Student: What stands out at this target's binding site is a lone aspartate on a helix, with alanines and a phenylalanine for neighbours. The target is a DUF6415 family natural product biosynthesis protein from Streptomyces, and its sequence is: MGDSLRKSFIEDGVDEVLERILGWGAATLSPEETRNLVRALRPCLWPLVTDALHGAKGRPDDFLRQLVGAAFRLDAQGAATEFVPNESYARLLASLVSDLLDVVGDTADRGSA
The starting binder is a minibinder of 67 residues: SSPELEEKKREVLEYSRKRLAEADDPELAEIIRDFIEDAEEVETLEELQEELADEARSRRRWARRRR

Here is the predicted structure of the unmutated complex.
Amino acid sequence: MGDSLRKSFIEDGVDEVLERILGWGAATLSPEETRNLVRALRPCLWPLVTDALHGAKGRPDDFLRQLVGAAFRLDAQGAATEFVPNESYARLLASLVSDLLDVVGDTADRGSA
Amino acid sequence: SSPELEEKKREVLEYSRKRLAEADDPELAEIIRDFIEDAEEVETLEELQEELADEARSRRRWARRRR
């Protein structure tokens, strides 16, 4: 049950978006490409945070609490009326989504037996 | 305090309170409330940016809430 969300994100192409952002070496993004990638990744934050916290059963460790706090802060920055995303924001967002996917996946794997 | 700081603080706090009202997980709500308390205390734009930046780099504030 818990791993269905992770698989749905992969089938929706989130892993391709993550590879575009995380796999770039010296490549740069246009502002429009950056905005499109941020628009694809920001909506993932709250479902992943919710599932990760559910898997922690009310006892998130320090790492998870840091991820949740960072995810909220990026969400707050991205919702500001004068926000213009840049490449650094997109890379941090992708890193958080990737870490949250790992947390959700680890919890789901534990329940598969 | 500068008018630019106060405007950005107002925007951030307003959004944060909206998200707090939408949070249905108690741990998420606590994390948002802790942020709101910290953001209300900032006195410079630099401090506000630190509160909004990747928290992993500014872990000392997290340790303070253990009182």
């Amino acid at each position: 049950m818990g791993d269905s969300l992770r698989k749905s994100f992969i089938e929706d192409g989130v892993d391709e978006v993550l590879e575009r952002i995380l796999g770039w070496g010296a490549a740069t993004l246009s502002p429009e490409e950056t905005r499109n990638l941020v628009r694809a990744l920001r909506p993932c934050l709250w479902p992943l945070v919710t599932d990760a916290l559910h898997g922690a059963k009310g006892r998130p460790d320090d790492f998870l609490r840091q991820l949740v706090g960072a995810a909220f802060r990026l969400d707050a920055q991205g919702a500001a009326t004068e926000f213009v995303p840049n490449e650094s924001y997109a890379r941090l967002l992708a890193s958080l989504v990737s870490d949250l996917l790992d947390v959700v996946g680890d919890t789901a794997d534990r329940g598969s037996a | 305090s500068s008018p630019e700081l106060e405007e950005k603080k107002r925007e951030v706090l307003e959004y944060s309170r909206k998200r707090l009202a939408e949070a249905d997980d108690p741990e998420l709500a606590e994390i948002i409330r802790d942020f709101i308390e910290d953001a209300e205390e900032v006195e410079t734009l630099e401090e506000l940016q630190e509160e909004l930046a990747d928290e992993a780099r500014s872990r000392r504030r997290w340790a303070r809430r253990r009182r």
How does the binder deal with that aspartate?

Tutor: It is Asp75 of the target. In the starting model, the binder's Tyr15 hydrogen-bonds to it and the binder's Arg19 forms a salt bridge with it, both from helix 1. Around it the target offers a greasy surface: Trp46, Val49, Leu53, Val68 and Phe72, all on helices. Binder helix 2 covers much of that with Leu28, Ile31, Ile32 and Phe35. At the edge, a target loop carries Thr81 and Glu82, which the binder's Glu11 and Lys8 reach. Both the structures and the binding effects we discuss are plausible, but they are computed predictions, not measurements.

Student: The first trial is Tyr15→Phe, in the middle of helix 1. The tyrosine hydrogen-bonds to target Asp75 and rests against Asp75, Ala76 and Ala79. What happens when its hydroxyl goes?

Tutor: Predicted affinity rises, so Phe15 joins the baseline. The hydrogen bond is lost, but the ring still lies against Asp75, Ala76 and Ala79, and the binder's Glu55 now touches target Ala70. A likely reason is that the less polar ring suits the alanines, with no hydroxyl to strip of water.

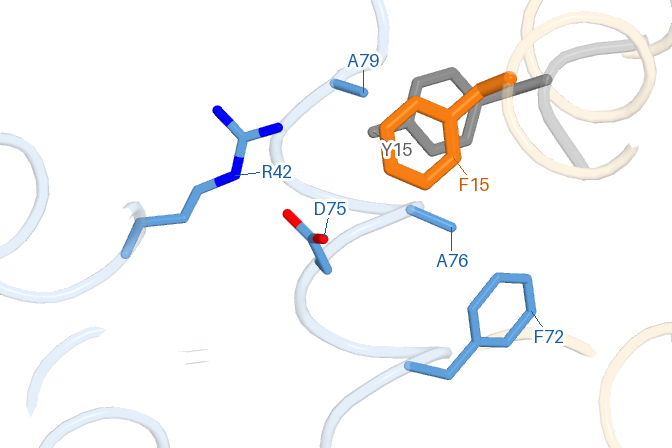
Tyr15→Phe beside target residues Phe72, Asp75, Ala76 and Ala79, with the old side chain in gray, the new one in orange and the target's residues in blue. Only one of the repeated predictions is pictured each time, with dashes for its possible hydrogen bonds; the text follows the consensus of the predictions, so the two can differ.

Student: Next comes a triple substitution on helix 3, Leu52→Gln/Ser58→Asn/Arg66→Tyr. Leu52 sits against target Gln77, Ser58 only grazes Gln66, and Arg66 has no lasting contact.

Tutor: Predicted affinity falls, and the baseline stays as it is. Gln52 still meets Gln77, Asn58 touches nothing steadily, and Tyr66 just brushes target Leu22. The whole binder shifts: Glu11 and Phe15 gain contacts, while the hydrogen bond from Glu51's backbone to target Arg73 disappears. That loss may matter, but with the substitutions made together, none can be singled out.

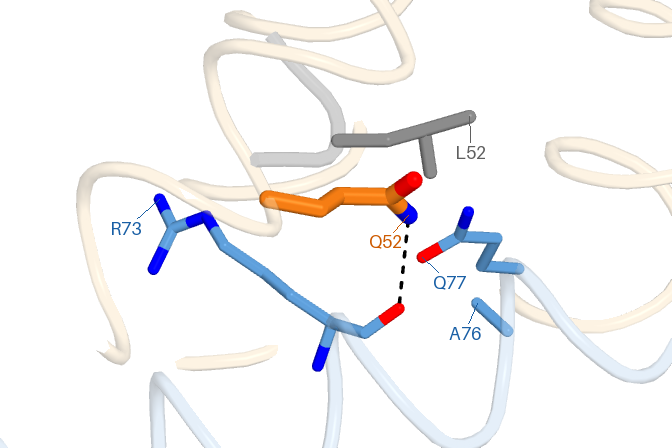
Leu52→Gln near target residues Arg73, Ala76 and Gln77.

Student: Now Ile31→Leu on helix 2. The isoleucine rests against target Val68, and leucine has the same atoms in a different branching pattern.

Tutor: Predicted affinity falls sharply, and the substitution is dropped. The model no longer places the binder with any confidence, so there are no new contacts to interpret. Since the two side chains are about equally greasy, the cause is probably shape, though the contacts can't confirm it.

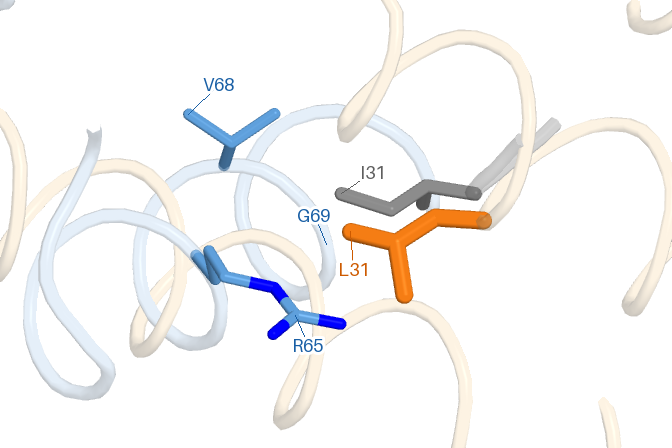
Ile31→Leu, laid onto the earlier design's pose, near target residues Arg65, Val68 and Gly69.

Student: Also on helix 2, Leu28→Gly. The leucine touches target Trp46, Val49 and Leu53.

Tutor: Here too predicted affinity falls a long way, and the leucine stays. The predicted complex loses its definition. Glycine has no side chain to cover those greasy residues, and it also tends to loosen a helix; either could contribute.

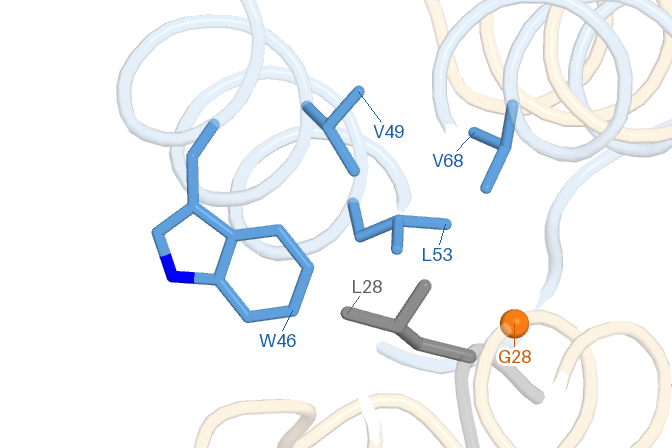
Leu28→Gly, laid onto the earlier design's pose, near target residues Trp46, Val49, Leu53 and Val68.

Student: What about going larger at the same place, with Leu28→Phe? The leucine's neighbours are again Trp46, Val49 and Leu53.

Tutor: A large drop in predicted affinity once more, and again no dependable placement of the binder. The baseline keeps Leu28. Phenylalanine is greasy enough, so its bulk is the likelier problem. Taken with the glycine result, this suggests a spot that wants a side chain of about leucine's size.

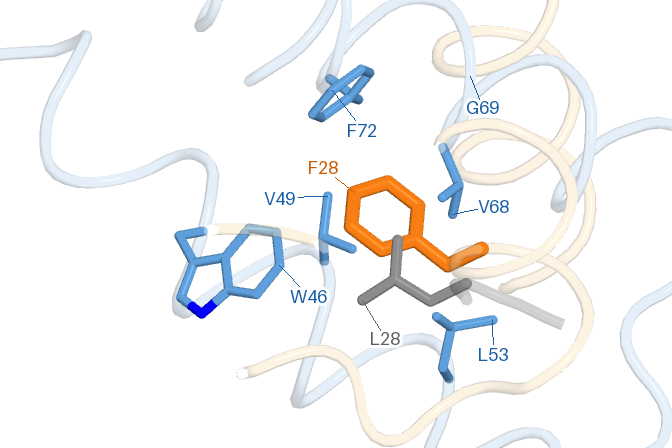
Leu28→Phe, laid onto the earlier design's pose, near target residues Trp46, Val49, Leu53, Val68 and Phe72.

Student: The next trial moves to the loop between helices 1 and 2, with Asp25→His. The aspartate lies against target Leu53.

Tutor: Predicted affinity rises, and His25 is carried forward. It keeps Leu53 and adds target Pro60. The inference is that a larger, ringed side chain covers this nonpolar patch better than a small charged one.

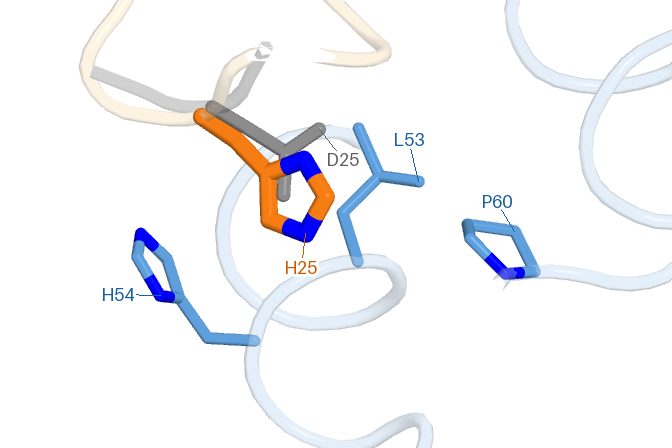
Asp25→His near target residues Leu53, His54 and Pro60.

Student: Near the start of helix 1, Glu7→Arg reverses a charge. Glu7 has no steady contact with the target.

Tutor: Predicted affinity holds about level, so the baseline doesn't change. Arg7 does form a salt bridge with target Glu82. Perhaps the gain is cancelled by the cost of pulling water off both charges, as often happens at an exposed edge.

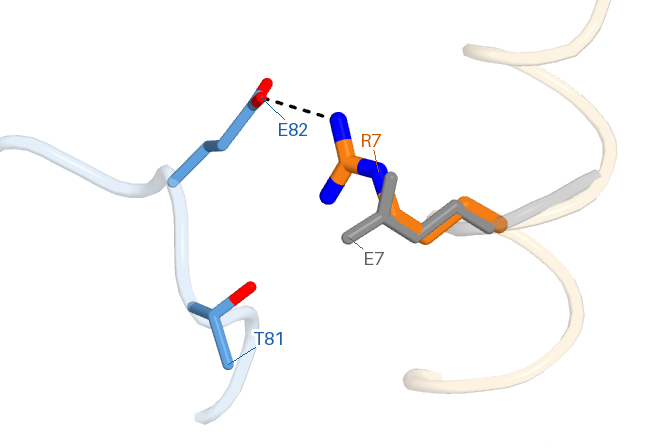
Glu7→Arg near target residues Thr81 and Glu82.

Student: Back to position 15, with Phe15→Ile. The phenylalanine now touches target Phe72, Asp75, Ala76 and Ala79. Would another greasy side chain do?

Tutor: Predicted affinity falls steeply, and Phe15 stays. Ile15 meets Ala76, Ala79 and Ala80 but loses Phe72 and Asp75. Elsewhere, Lys8 gains a salt bridge with Glu82, Glu11 touches Ala80, and Leu52's backbone hydrogen-bonds to Gln77, while Ile32 leaves Trp46. None of those gains makes up the difference. Greasiness alone seems insufficient here; the flat aromatic ring appears to matter.

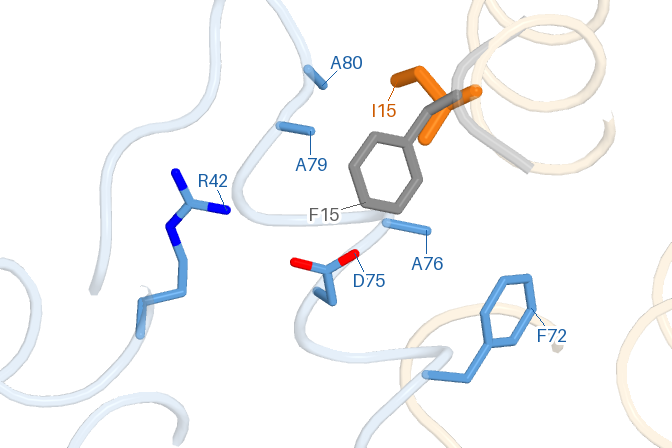
Phe15→Ile near target residues Phe72, Asp75, Ala76, Ala79 and Ala80.

Student: On the same helix, Glu11→Tyr. The glutamate's side chain hydrogen-bonds to Thr81 of the target, including its backbone, and rests against it.

Tutor: Predicted affinity falls, and the glutamate is kept. Tyr11 only skims Thr81, and the hydrogen bonds are gone. Losing them is the probable reason.

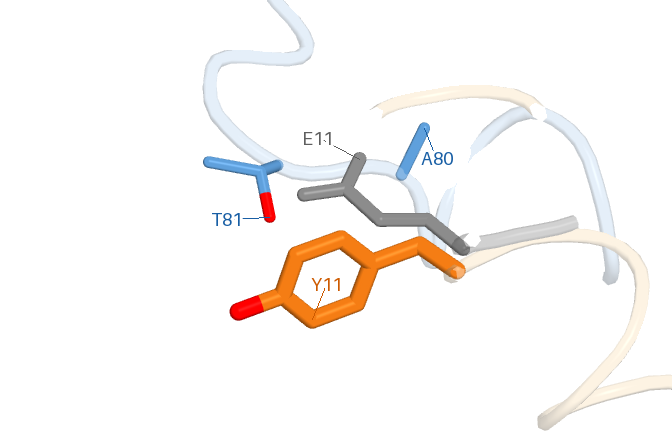
Glu11→Tyr near target residues Ala80 and Thr81.

Student: Arg19→Lys keeps the positive charge. Arg19, on helix 1, lies against target Trp46 and Phe72 and makes the salt bridge with Asp75.

Tutor: Even so, predicted affinity falls, and Arg19 remains. Lys19 keeps all of those contacts, so they don't explain the result. The binder's Asp24 does lose a hydrogen bond to target His54. It may also be that arginine's broad, flat charged group suits aromatic neighbours better than lysine's compact one.

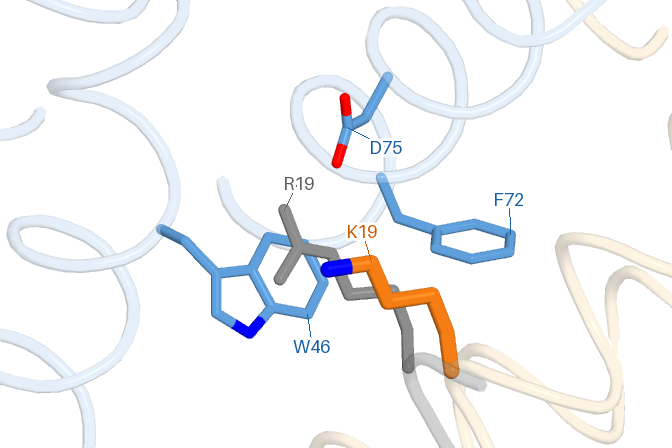
Arg19→Lys near target residues Trp46, Phe72 and Asp75.

Student: Trp62→Tyr is far along helix 3. In the starting model the tryptophan touched target Asp62, but in the current baseline it has no steady contact.

Tutor: Predicted affinity is essentially unchanged, and the substitution isn't adopted. Tyr62 makes no lasting contact either, which fits a position that contributes little to the interface.

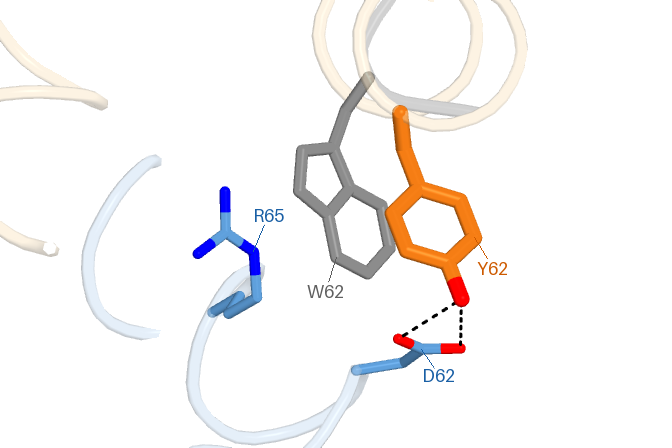
Trp62→Tyr near target residues Asp62 and Arg65.

Student: The next trial combines Glu11→Leu/Ile31→Phe/Ile32→Tyr. Glu11 has its hydrogen bonds to Thr81, Ile31 touches Arg65 and Val68, and Ile32 touches Trp46 and Phe72.

Tutor: Predicted affinity falls dramatically, and the model can't settle on a binding arrangement. The baseline stands. The trial can't apportion blame, but position 31 also failed with leucine and position 11 also lost ground with tyrosine, each changed alone. Position 32 has no test of its own.

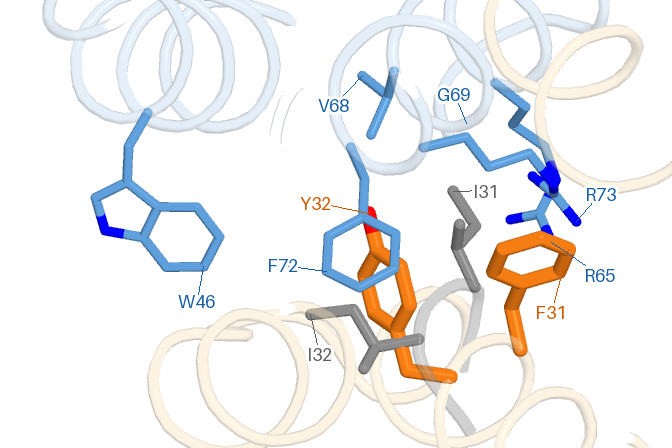
Ile31→Phe/Ile32→Tyr, laid onto the earlier design's pose, near target residues Trp46, Arg65, Val68, Phe72 and Arg73.

Student: In the loop, Asp24→Ser swaps a charged side chain for a small neutral one. Asp24 hydrogen-bonds to target His54.

Tutor: Predicted affinity barely moves, and Asp24 stays in the baseline. Ser24 also hydrogen-bonds to His54, and the binder's His25 now touches that residue too. A polar group able to hydrogen-bond is probably enough here, without a charge.

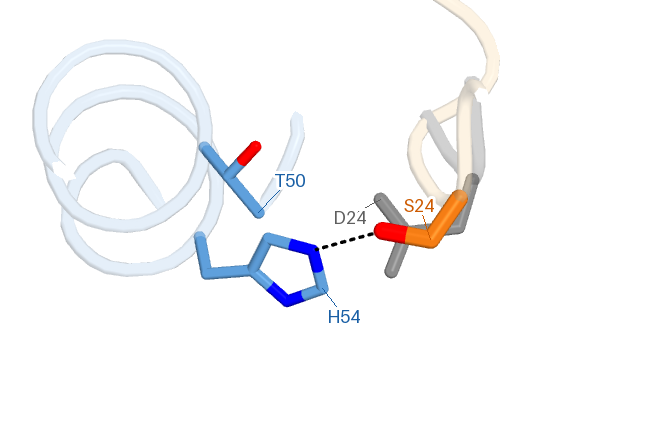
Asp24→Ser near target residues Thr50 and His54.

Student: Right beside it is Ala23→Arg. The alanine makes only a glancing contact with target Trp46.

Tutor: Predicted affinity drops severely, and Ala23 is kept. Arg23 does lie against Trp46, but the binder shifts. Asp24 loses its hydrogen bond to His54, Glu27 loses its salt bridge with Arg65 and touches Gly58 instead, and Leu28 leaves Val49. The long side chain is probably too bulky for this close spot.

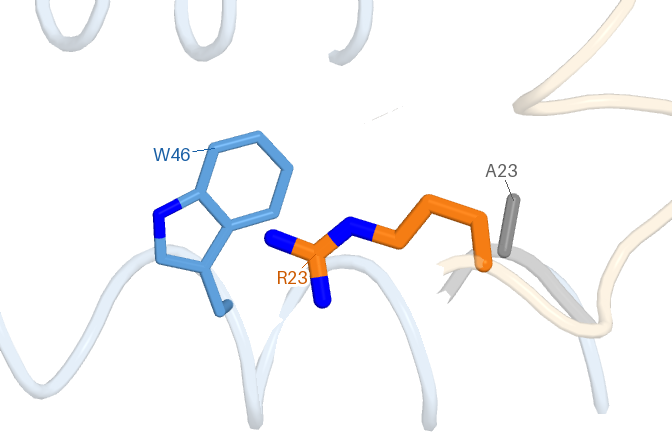
Ala23→Arg near target residue Trp46.

Student: On helix 3, Arg59→Gln removes a positive charge. Arg59 has no steady contact with the target.

Tutor: Predicted affinity stays about where it was, and Arg59 is retained. Gln59 has no steady contact either, though His25 now touches His54. The likely reading is that this position lies outside the working interface.

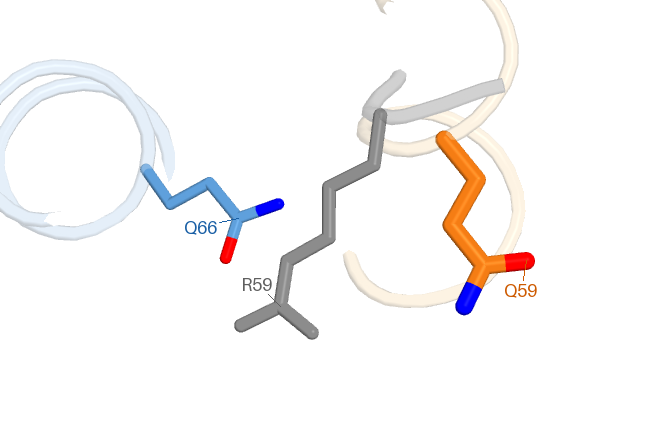
Arg59→Gln near target residue Gln66.

Student: Another combination: Glu11→Ala/Phe15→Tyr/His25→Asp. The last two restore starting residues. At present Glu11 hydrogen-bonds to Thr81, Phe15 covers Phe72, Asp75, Ala76 and Ala79, and His25 touches Leu53 and Pro60.

Tutor: Predicted affinity falls heavily, and none of it is kept. Ala11 merely grazes Ala79, so the Thr81 hydrogen bonds are gone. Tyr15 regains its hydrogen bond to Asp75 but leaves Phe72, and Asp25 gives up Pro60. The direction agrees with the earlier trials at positions 15 and 25, but the share owed to each substitution is unknown.

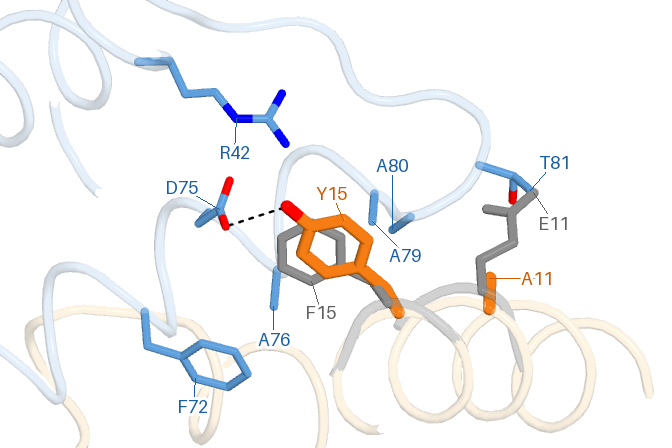
Glu11→Ala/Phe15→Tyr near target residues Phe72, Asp75, Ala76, Ala79 and Thr81.

Student: Phe35→Asp is on helix 2. The phenylalanine rests against target Phe72 and Arg73. Could an acid pair with that arginine?

Tutor: The prediction gives no sign of it. Predicted affinity falls very far, the binder's placement becomes unreliable, and Phe35 stays. A charged side chain is probably a poor replacement for a greasy ring facing Phe72.

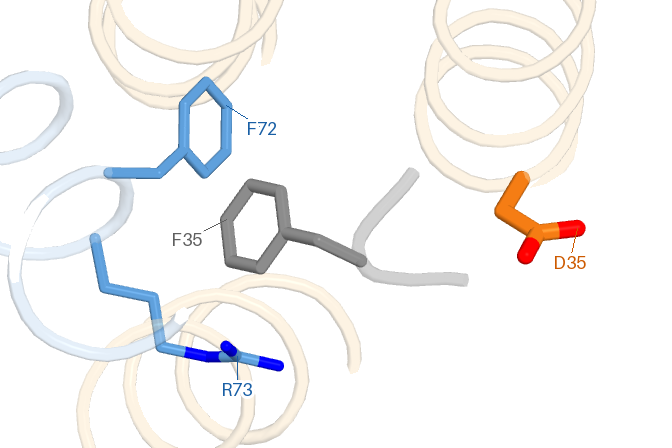
Phe35→Asp, laid onto the earlier design's pose, near target residues Phe72 and Arg73.

Student: Position 52 returns with Leu52→Ala. The leucine touches target Ala76 and Gln77.

Tutor: Predicted affinity falls, and the leucine is retained. Ala52 touches Arg73 instead, and the binder shifts. Phe35 reaches Ala76, and Asp38 and Glu51 form salt bridges with Arg73, but Glu51's backbone hydrogen bond to that arginine is lost. The shorter side chain probably leaves the Ala76 and Gln77 surface less well covered.

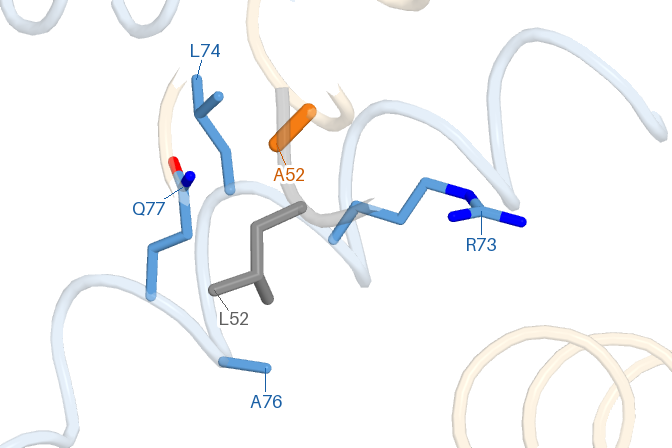
Leu52→Ala near target residues Arg73, Ala76 and Gln77.

Student: Then Glu7→Arg/Lys8→Leu/Gln49→Glu. In the baseline, none of these residues has a steady contact with the target.

Tutor: Predicted affinity rises, and all of these substitutions enter the baseline. The contacts hardly explain it: Arg7 grazes Glu82, Leu8 grazes Ala80, and Glu49 touches nothing steadily. Glu7→Arg alone made no real difference, so the gain may come from the other substitutions or from the combination. Neither Lys8→Leu nor Gln49→Glu has been tried alone.

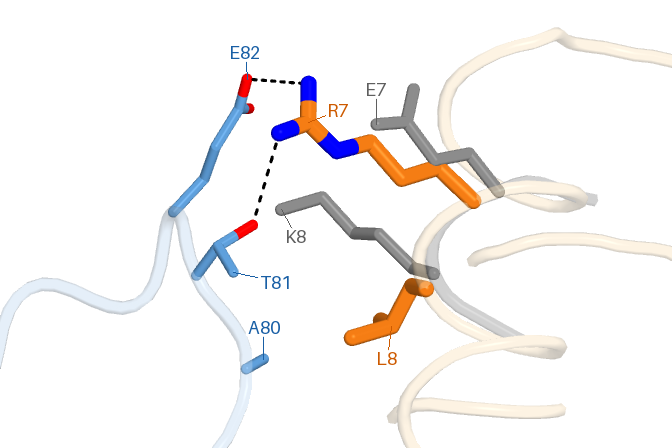
Glu7→Arg/Lys8→Leu near target residues Ala80, Thr81 and Glu82.

Student: Is that the final baseline, and how does it compare with the start?

Tutor: Yes, that was the last trial, and its design is the overall best. Its predicted affinity is far above the starting design's, and its modelled interface is confident. It carries Glu7→Arg/Lys8→Leu/Tyr15→Phe/Asp25→His/Gln49→Glu, and its sequence is: SSPELERLKREVLEFSRKRLAEADHPELAEIIRDFIEDAEEVETLEELEEELADEARSRRRWARRRR

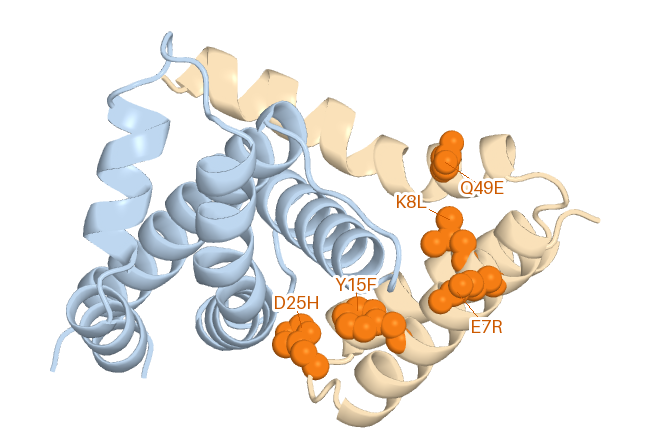
The whole final complex, with the target in pale blue, the binder in pale orange and the side chains that differ from the start as orange spheres.

Student: So what does this target want from a binder?

Tutor: The predictions favor a greasy, closely fitted centre. On helix 2, keep leucine at 28 against Trp46, Val49 and Leu53, since both glycine and phenylalanine fail there. Keep isoleucine at 31 against Val68; even leucine is costly. Keep a greasy side chain at 35 facing Phe72 and Arg73, and avoid an acid. Ile32 covers Trp46 and Phe72, but its only test came alongside other substitutions, so its own importance is unsettled.

Student: And around Asp75?

Tutor: Place an aromatic ring at 15, with phenylalanine favored over tyrosine and isoleucine much poorer. Keep arginine at 19, because lysine loses ground despite having the same charge. Glutamate at 11 should stay to hydrogen-bond with Thr81; tyrosine there lowers predicted affinity, and the combinations with leucine or alanine do badly too, though those don't isolate it.

Student: That leaves the loop and helix 3.

Tutor: In the loop, histidine at 25 is favored over aspartate beside Leu53 and Pro60. Position 24 needs a hydrogen-bonding side chain for His54, and either aspartate or serine serves. Position 23 should stay small, with a long arginine avoided. On helix 3, leucine at 52 is favored over alanine, and glutamine also did worse in a combination. Positions 59 and 62 tolerate the changes tried, so they offer freedom for other needs. The changes at 7, 8 and 49 help as a set, for reasons the contacts leave open. Above all, an added contact isn't automatically a gain: Arg7's salt bridge brought no clear benefit alone, and Arg23 touched Trp46 at the expense of the surrounding fit.